# Shaping a minibinder for a mussel B box protein

The target is a B box-type domain-containing protein from the mussel Mytilus galloprovincialis, and the sequence here may be just one domain of it. Its site is largely helical, with neighboring loops. Every structure and binding effect described here is computed, and none is measured.

Target: MATDQSVLLCDVCQKRHLNKSAEEYCPQCEEALCRECRDHHKLSKWLKSHQTITVDKYNKLPSFIKQISQNYHLEEELLEKVSTLEKTNCREIEEIITKLEDEKEKVDGIQKEVESVKLFASVCKSSWEQRHSKKVFQPMKSTSNKYMTTGA

Starting binder, 75 residues: MSKEMKRLAKQIKEAVENGDKEALKKKLIEFYKLKREKSQAIANSKMSASKKRKKLEKLFAEFNKVRSYVIFNVQ

The predicted pose of the binder on its target:
């Protein structure tokens, strides 16, 4: 955001495509505010503790101080990059979980076929050992944890 | 706030109180460079995206506190 020393427009109103002159500047929000938006700012639970400075005093500050106050867009860009990475990682993790669930269904199907074959053979009414070996293997929790860091 | 950030914030406060604009300019340049470096380190780290966002928001709030102090107190 570039600020003209002679005229500041209200940043809140500009988001609504309105060009109102700013009367005050809030350093914590990095926003120039018209009278109406400043009054609304004072009534907000989260913003009423913010102090403002008049635009006249702000415009008289040395330029190197105003340059540090113009860093807001970089911060927003970094926060957007982090949000995008979070969405991508979640989608990739969901895809991995789906593949693991599909493989589990295939394994369960094969185990049901093995049990049917054993019943057909008539040699074993029901094999206690085969049922116990099926119940012993359930590693899905630990496998899911291993994939949470690969998307970054 | 990191040890580097606390030291620099203290030096900025001292420069404002002493009216030393040359020291203030130098320290603000270091302050901006530090903010950028730490922001990039957090963004590139191996933590979850949700945790990165929280750390970035906290970092930006701390730097804005120092920036606000300078704006309100510089002569």
């Amino acid at each position: 955001m570039a600020t003209d020393q002679s005229v500041l427009l209200c940043d809140v109103c500009q988001k609504r495509h309105l060009n109102k002159s700013a009367e005050e500047y809030c350093p914590q929000c990095e926003e120039a505010l018209c009278r109406e938006c400043r009054d609304h700012h004072k009534l907000s639970k989260w913003l009423k503790s913010h102090q403002t400075i008049t635009v006249d005093k702000y415009n008289k500050l040395p330029s190197f101080i105003k340059q540090i106050s113009q860093n807001y867009h970089l911060e927003e860009e970094l926060l957007e990059k982090v949000s995008t990475l979070e969405k991508t990682n979640c989608r990739e993790i969901e895809e991995i979980i789906t593949k693991l669930e599909d493989e589990k269904e295939k394994v369960d199907g094969i185990q049901k076929e093995v049990e049917s074959v054993k019943l057909f053979a008539s040699v074993c009414k029901s094999s206690w050992e085969q049922r116990h070996s099926k119940k012993v293997f359930q590693p899905m929790k630990s496998t899911s944890n291993k994939y949470m860091t690969t998307g970054a | 706030m990191s040890k580097e950030m606390k030291r620099l914030a203290k030096q900025i406060k001292e420069a404002v109180e002493n009216g030393d604009k040359e020291a203030l300019k130098k320290k603000l340049i270091e302050f901006y460079k530090l903010k950028r470096e730490k922001s990039q380190a957090i963004a590139n780290s191996k933590m979850s995206a949700s945790k990165k966002r929280k750390k970035l928001e906290k970092l930006f709030a701390e730097f804005n506190k120092v920036r606000s102090y300078v704006i309100f107190n510089v002569q």

At the start, the binder's helix 2 meets the target's F64 and E75, while its helix 3 runs from the target's E86 to the loop around P27. Each trial makes its replacements in the running best, the top design so far, and is compared with it.

## Around the target's E75

Q: In helix 2, the binder's K35 forms a salt bridge with the target's E75. Does K35Q give the target a stronger partner?

A: No, the prediction is an equivalent one. Neutral glutamine only grazes E75, so the bridge seems dispensable. The starting design stays.

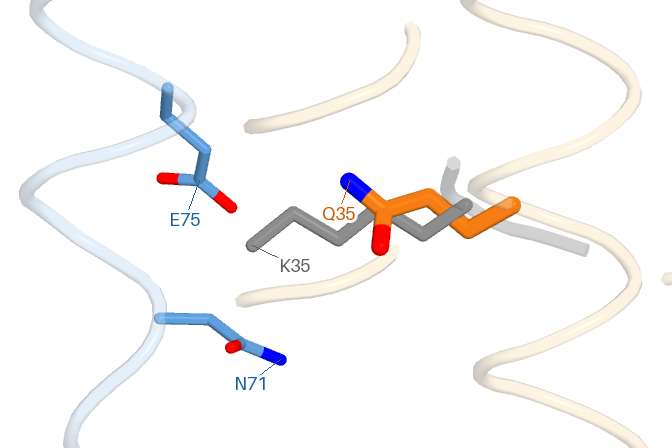
K35Q beside the target's N71 and E75, with the old side chain gray, the new one orange and target residues blue. In every panel, a dashed line is a polar contact in that particular model; the text counts only contacts that most of the models share.

Q: The binder's F60, in helix 3, rests against the target's E75 and L79. Gain, loss or no change from F60N?

A: No predicted change, so it is dropped. Asparagine hydrogen-bonds to the target's Y72, and the binder's R36 pairs with E75, perhaps offsetting the lost ring.

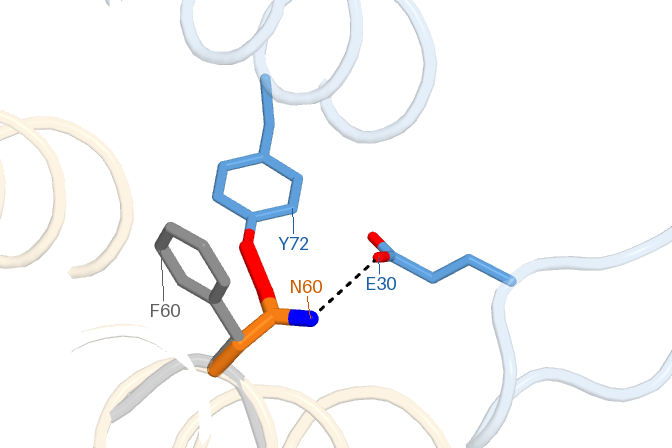
F60N near the target's E30 and Y72, with the old binder overlaid on the new pose.

## From the target's P27 to E86

Q: At the end of helix 3, the binder's F72 touches the target's P27, Q51, T52 and I53. Following F72I, how does binding compare?

A: It is predicted to be better, and F72I joins the running best. Isoleucine keeps all but the I53 contact, and the binder's S68 gains a hydrogen bond to the target's Q28 backbone. A smaller hydrophobic side chain may let the helix settle against this loop.

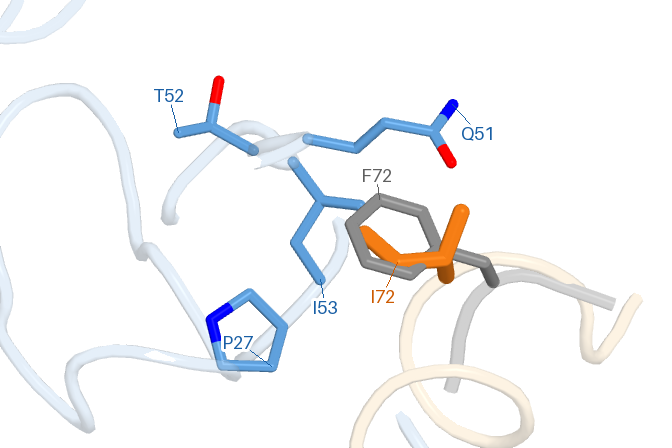
F72I among the target's P27, Q51, T52 and I53.

Q: Early in helix 3, the backbone of the binder's S50 hydrogen-bonds to the target's E86. Would S50R compromise the hold?

A: Unlikely; the predicted hold stays the same. Arginine lies against E86 without forming a salt bridge, and serine is kept.

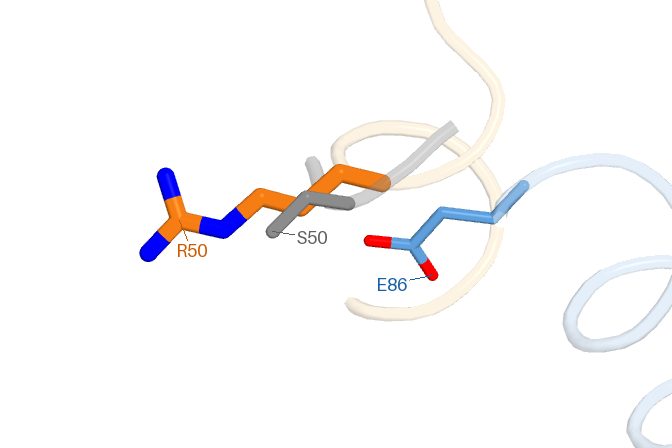
S50R beside the target's E86.

Q: The binder's K35 both touches the target's E75 and pairs with its charge. Does K35R make a stronger partner?

A: No, an equivalent one in the model. Arginine preserves the bridge and adds a hydrogen bond to the target's N71 backbone, but this position again seems tolerant. Lysine remains.

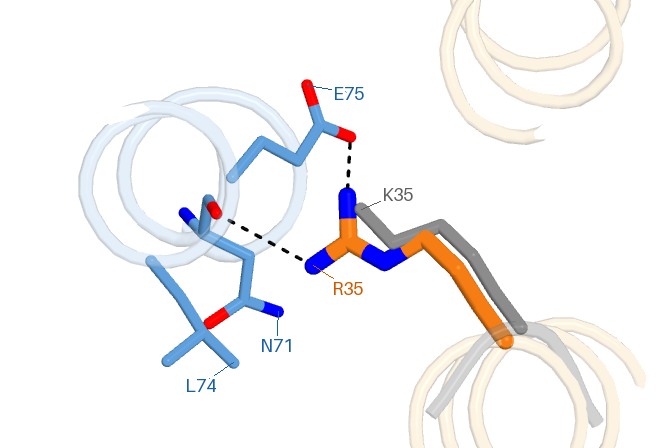
K35R with the target's N71, L74 and E75.

Q: The binder's E57, in helix 3, just brushes the target's L79. Gain, loss or no change from E57H?

A: No change is predicted. Histidine makes equally little contact, which probably explains why, and it is set aside.

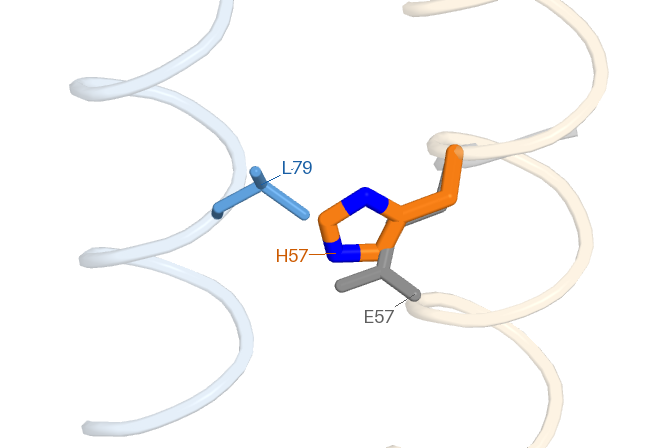
E57H near the target's L79.

Q: One turn earlier, the binder's R53 lightly touches the target's L79, V82, S83 and E86. How does binding compare following R53Y?

A: The modelled binding is comparable. Tyrosine leans on L79, apparently adding too little to matter, so arginine stays.

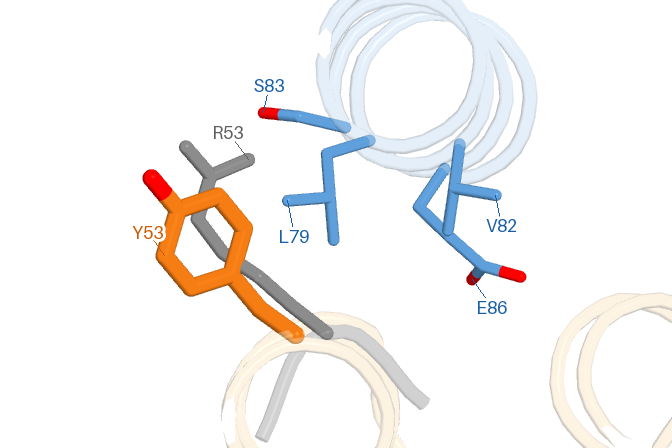
R53Y facing the target's L79, V82, S83 and E86.

Q: Would R53H, replacing that same loosely placed arginine, compromise the hold?

A: Unlikely; the computed hold is about the same. The binder shifts, histidine grazes the target's E80, and the binder's K52 pairs with the target's E86. This end seems to accept several arrangements, and the running best stands.

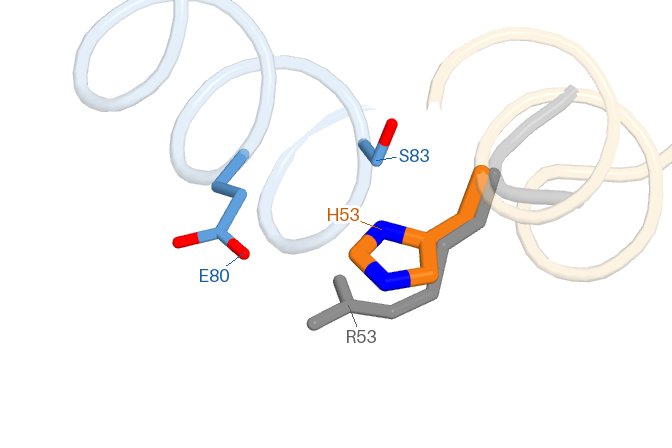
R53H near the target's E80 and S83, with the old binder overlaid on the new pose.

Q: Late in helix 3, the binder's S68 hydrogen-bonds to the target's Q28 backbone. Does S68T offer a stronger partner?

A: No, the predicted partner is equivalent. Threonine exchanges that bond for contact with the target's P27, perhaps an even trade, and is not kept.

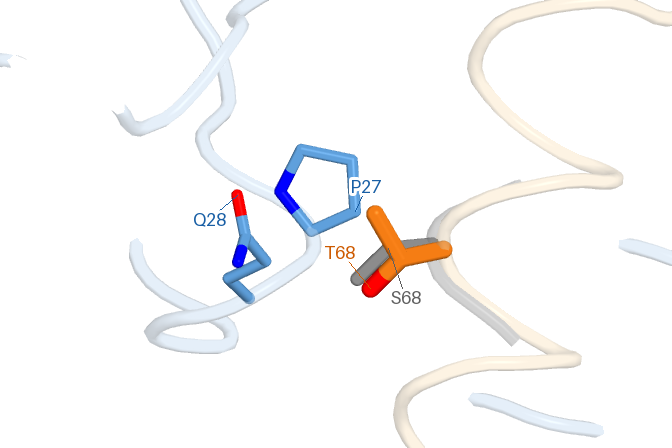
S68T beside the target's P27 and Q28.

## The target's F64 patch and P27 loop

Q: The binder's K25, in helix 2, lies on the target's F64. Its R67, in helix 3, hydrogen-bonds to the target's Y25 and P27 backbone, pairs with E30 and touches I68. Gain, loss or no change from K25E with R67Q?

A: No predicted change, and neither is kept. Glutamate still lies on F64, suggesting that this contact needs no positive charge. Glutamine only skims the target's E30 and S69.

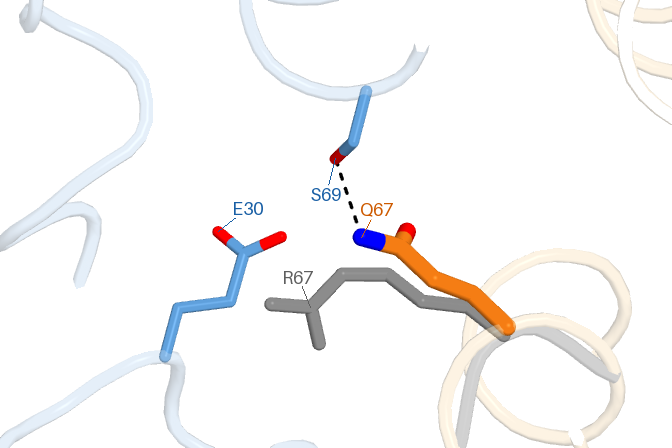
R67Q near the target's E30 and S69, with the old binder overlaid on the new pose.

Q: Following R67Q alone, replacing the arginine behind those polar links, how does binding compare?

A: It is comparable in the prediction, so arginine remains. Glutamine keeps only the contact with the target's I68, while the binder's N64 hydrogen-bonds to the target's P27 backbone. The arginine's elaborate network appears replaceable.

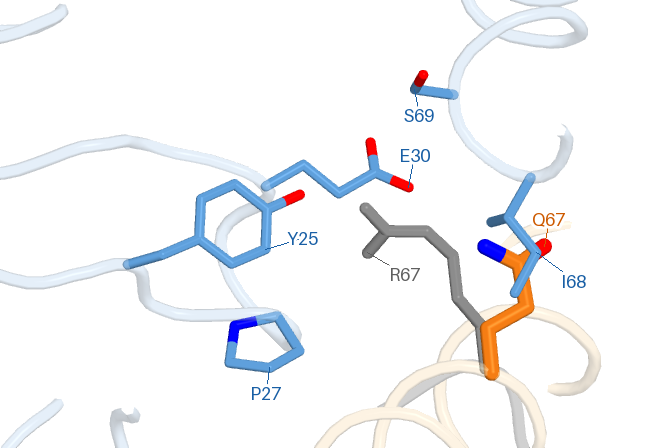
R67Q among the target's Y25, P27, E30, I68 and S69.

Q: The binder's K25 touches the target's F64, and its S68 bonds to the target's Q28 backbone. Would K25D with S68L compromise the hold?

A: Yes, the predicted hold weakens, and both are discarded. Leucine meets the target's P27 and Q28, but the binder shifts, and both its aspartate and its L24 are out of contact with F64. Uncovering that ring may be the cost, though neither replacement can be blamed alone.

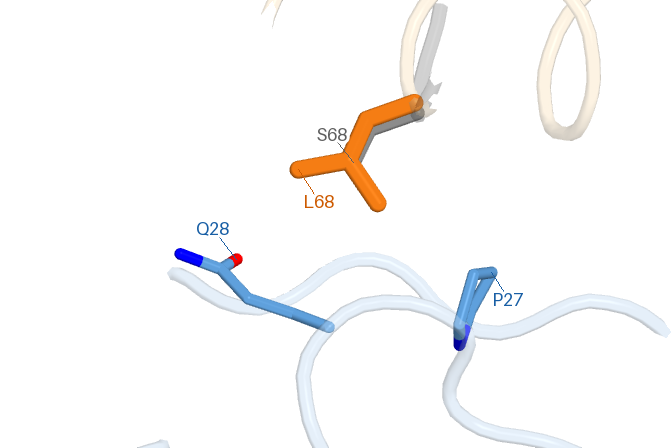
S68L beside the target's P27 and Q28.

Q: In helix 2, the binder's L24 and K25 both cover the target's F64. Does L24F with K25R make a stronger partner?

A: No, the model gives a weaker one, so the running best stands. Both new residues still touch F64, and phenylalanine also reaches the target's I65. These contacts do not explain the loss.

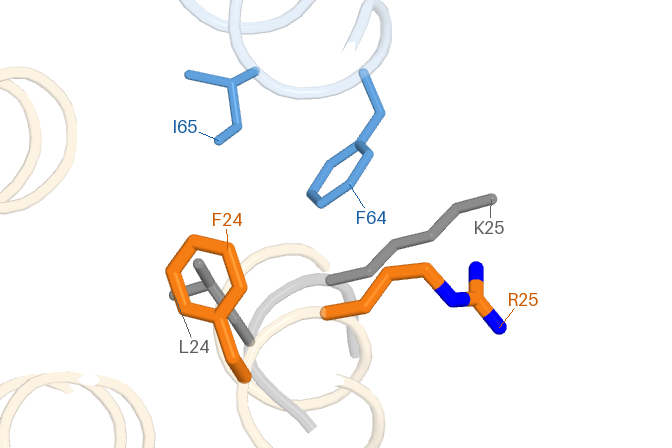
L24F and K25R at the target's F64 and I65.

Q: The binder's R67 links to the target's Y25, P27 and E30, and its S68 to the Q28 backbone. Gain, loss or no change from R67L with S68I?

A: A large predicted gain, and both enter the running best. The binder shifts, setting leucine against the target's S69 and Y72, and isoleucine against P27 and Q28. The binder's Y32 and R36 now engage the target's E75. Hydrophobic packing may seat the helix better than polar links that compete with water, but the credit belongs to the pair.

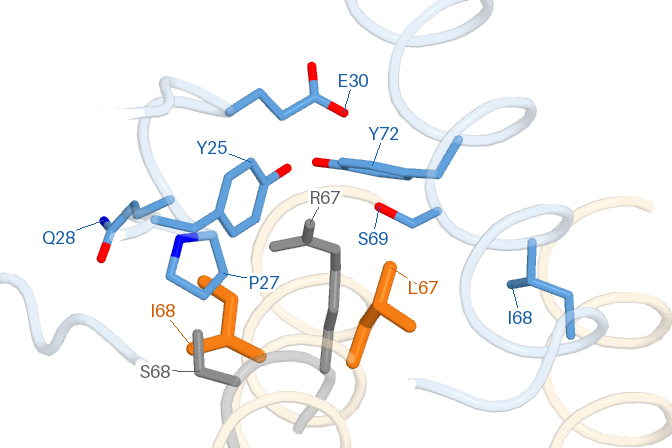
R67L and S68I among the target's Y25, P27, Q28, E30, I68, S69 and Y72.

Q: The binder's N64, in helix 3, now rests on the target's Y72. Following N64K, how does binding compare?

A: It is predicted to improve, and N64K is carried forward. Lysine still touches Y72, hydrogen-bonds to the target's Q28 backbone and forms salt bridges with its E30 and E76. A long, positive side chain plausibly suits the space between two acids.

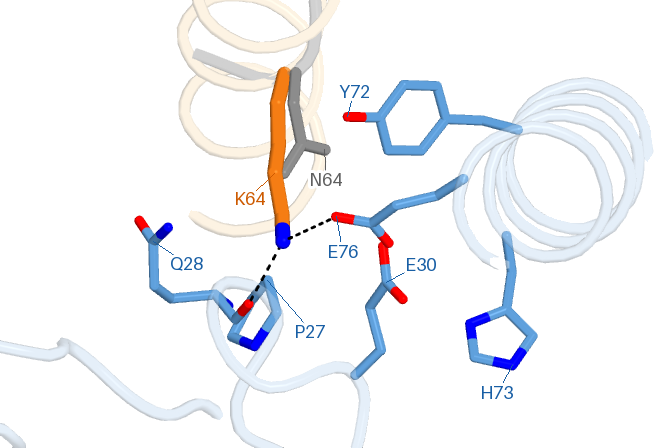
N64K with the target's P27, Q28, E30, Y72, H73 and E76.

## The target's helical face from I68 to E86

Q: The binder's K35 now touches the target's Y72 and pairs with E75. Would K35M compromise the hold?

A: Unlikely; the predicted hold is unchanged. Methionine scarcely reaches either residue, again suggesting that this bridge is optional. Lysine stays.

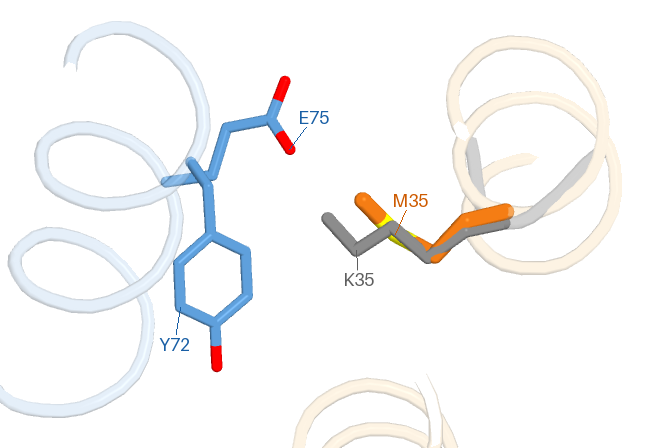
K35M near the target's Y72 and E75.

Q: In helix 2, the binder's Y32 lies against the target's I68, N71 and E75, and hydrogen-bonds to E75. Does Y32K provide a stronger partner?

A: No, a weaker one is predicted, and tyrosine is retained. Lysine makes only faint contact with I68 and N71, and the binder's R36 loses its bridge to E75. The broad ring probably supplies packing that a flexible chain cannot.

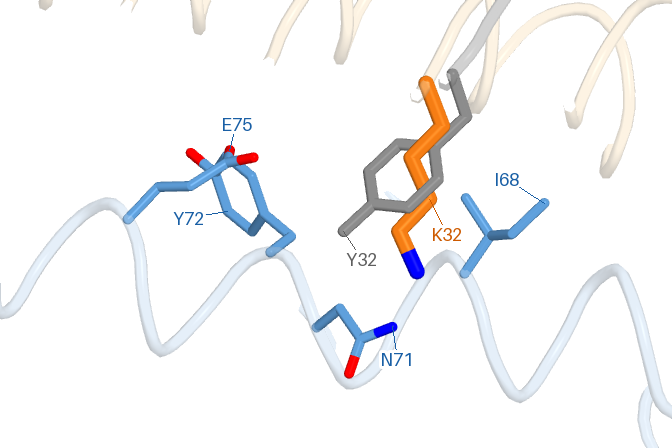
Y32K facing the target's I68, N71, Y72 and E75.

Q: The binder's R53 now touches the target's S83 and forms a salt bridge with E86. Gain, loss or no change from R53H in this setting?

A: No change in the model, so arginine stays. Histidine touches the target's L79 and hydrogen-bonds to S83, perhaps compensating for the lost bridge.

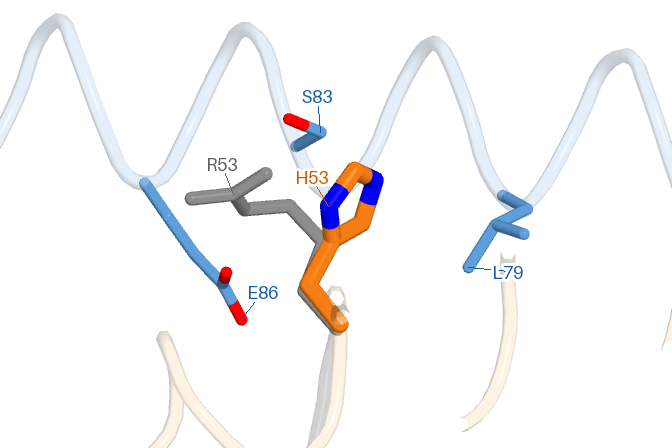
R53H beside the target's L79, S83 and E86.

## What this target wants

The overall best carries N64K, R67L, S68I and F72I. It is predicted to bind far better than the starting design, with a confidently modelled interface.

Final binder: MSKEMKRLAKQIKEAVENGDKEALKKKLIEFYKLKREKSQAIANSKMSASKKRKKLEKLFAEFKKVLIYVIINVQ

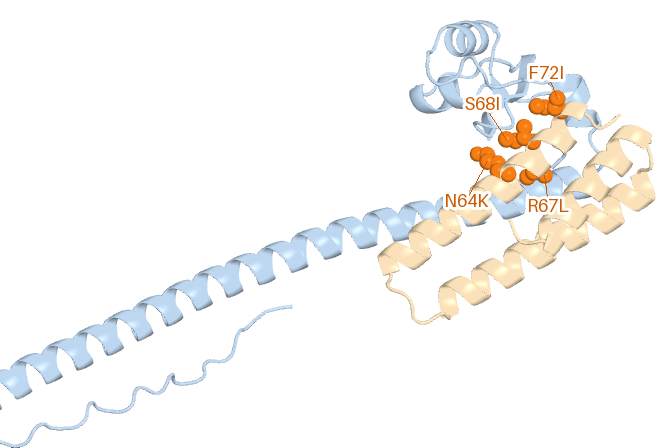
The whole final complex, with the target pale blue, the binder pale orange and side chains that differ from the start as orange spheres.

The predictions favor aliphatic side chains late in the binder's helix 3: leucine at 67 together with isoleucine at 68, and isoleucine rather than phenylalanine at 72. These cover the target's S69 and P27 loop, alongside the binder's V70 and I71 on the target's I65 and L61. They also favor lysine at binder position 64, between the target's E30 and E76.

In helix 2, they favor tyrosine at binder position 32 and keeping L24 and K25 over the target's F64. The replacements to avoid are Y32K and the pairs L24F with K25R and K25D with S68L. Binder positions 35, 50, 53, 57 and 60 tolerate the replacements tried, so an extra contact or salt bridge does not by itself promise better predicted binding.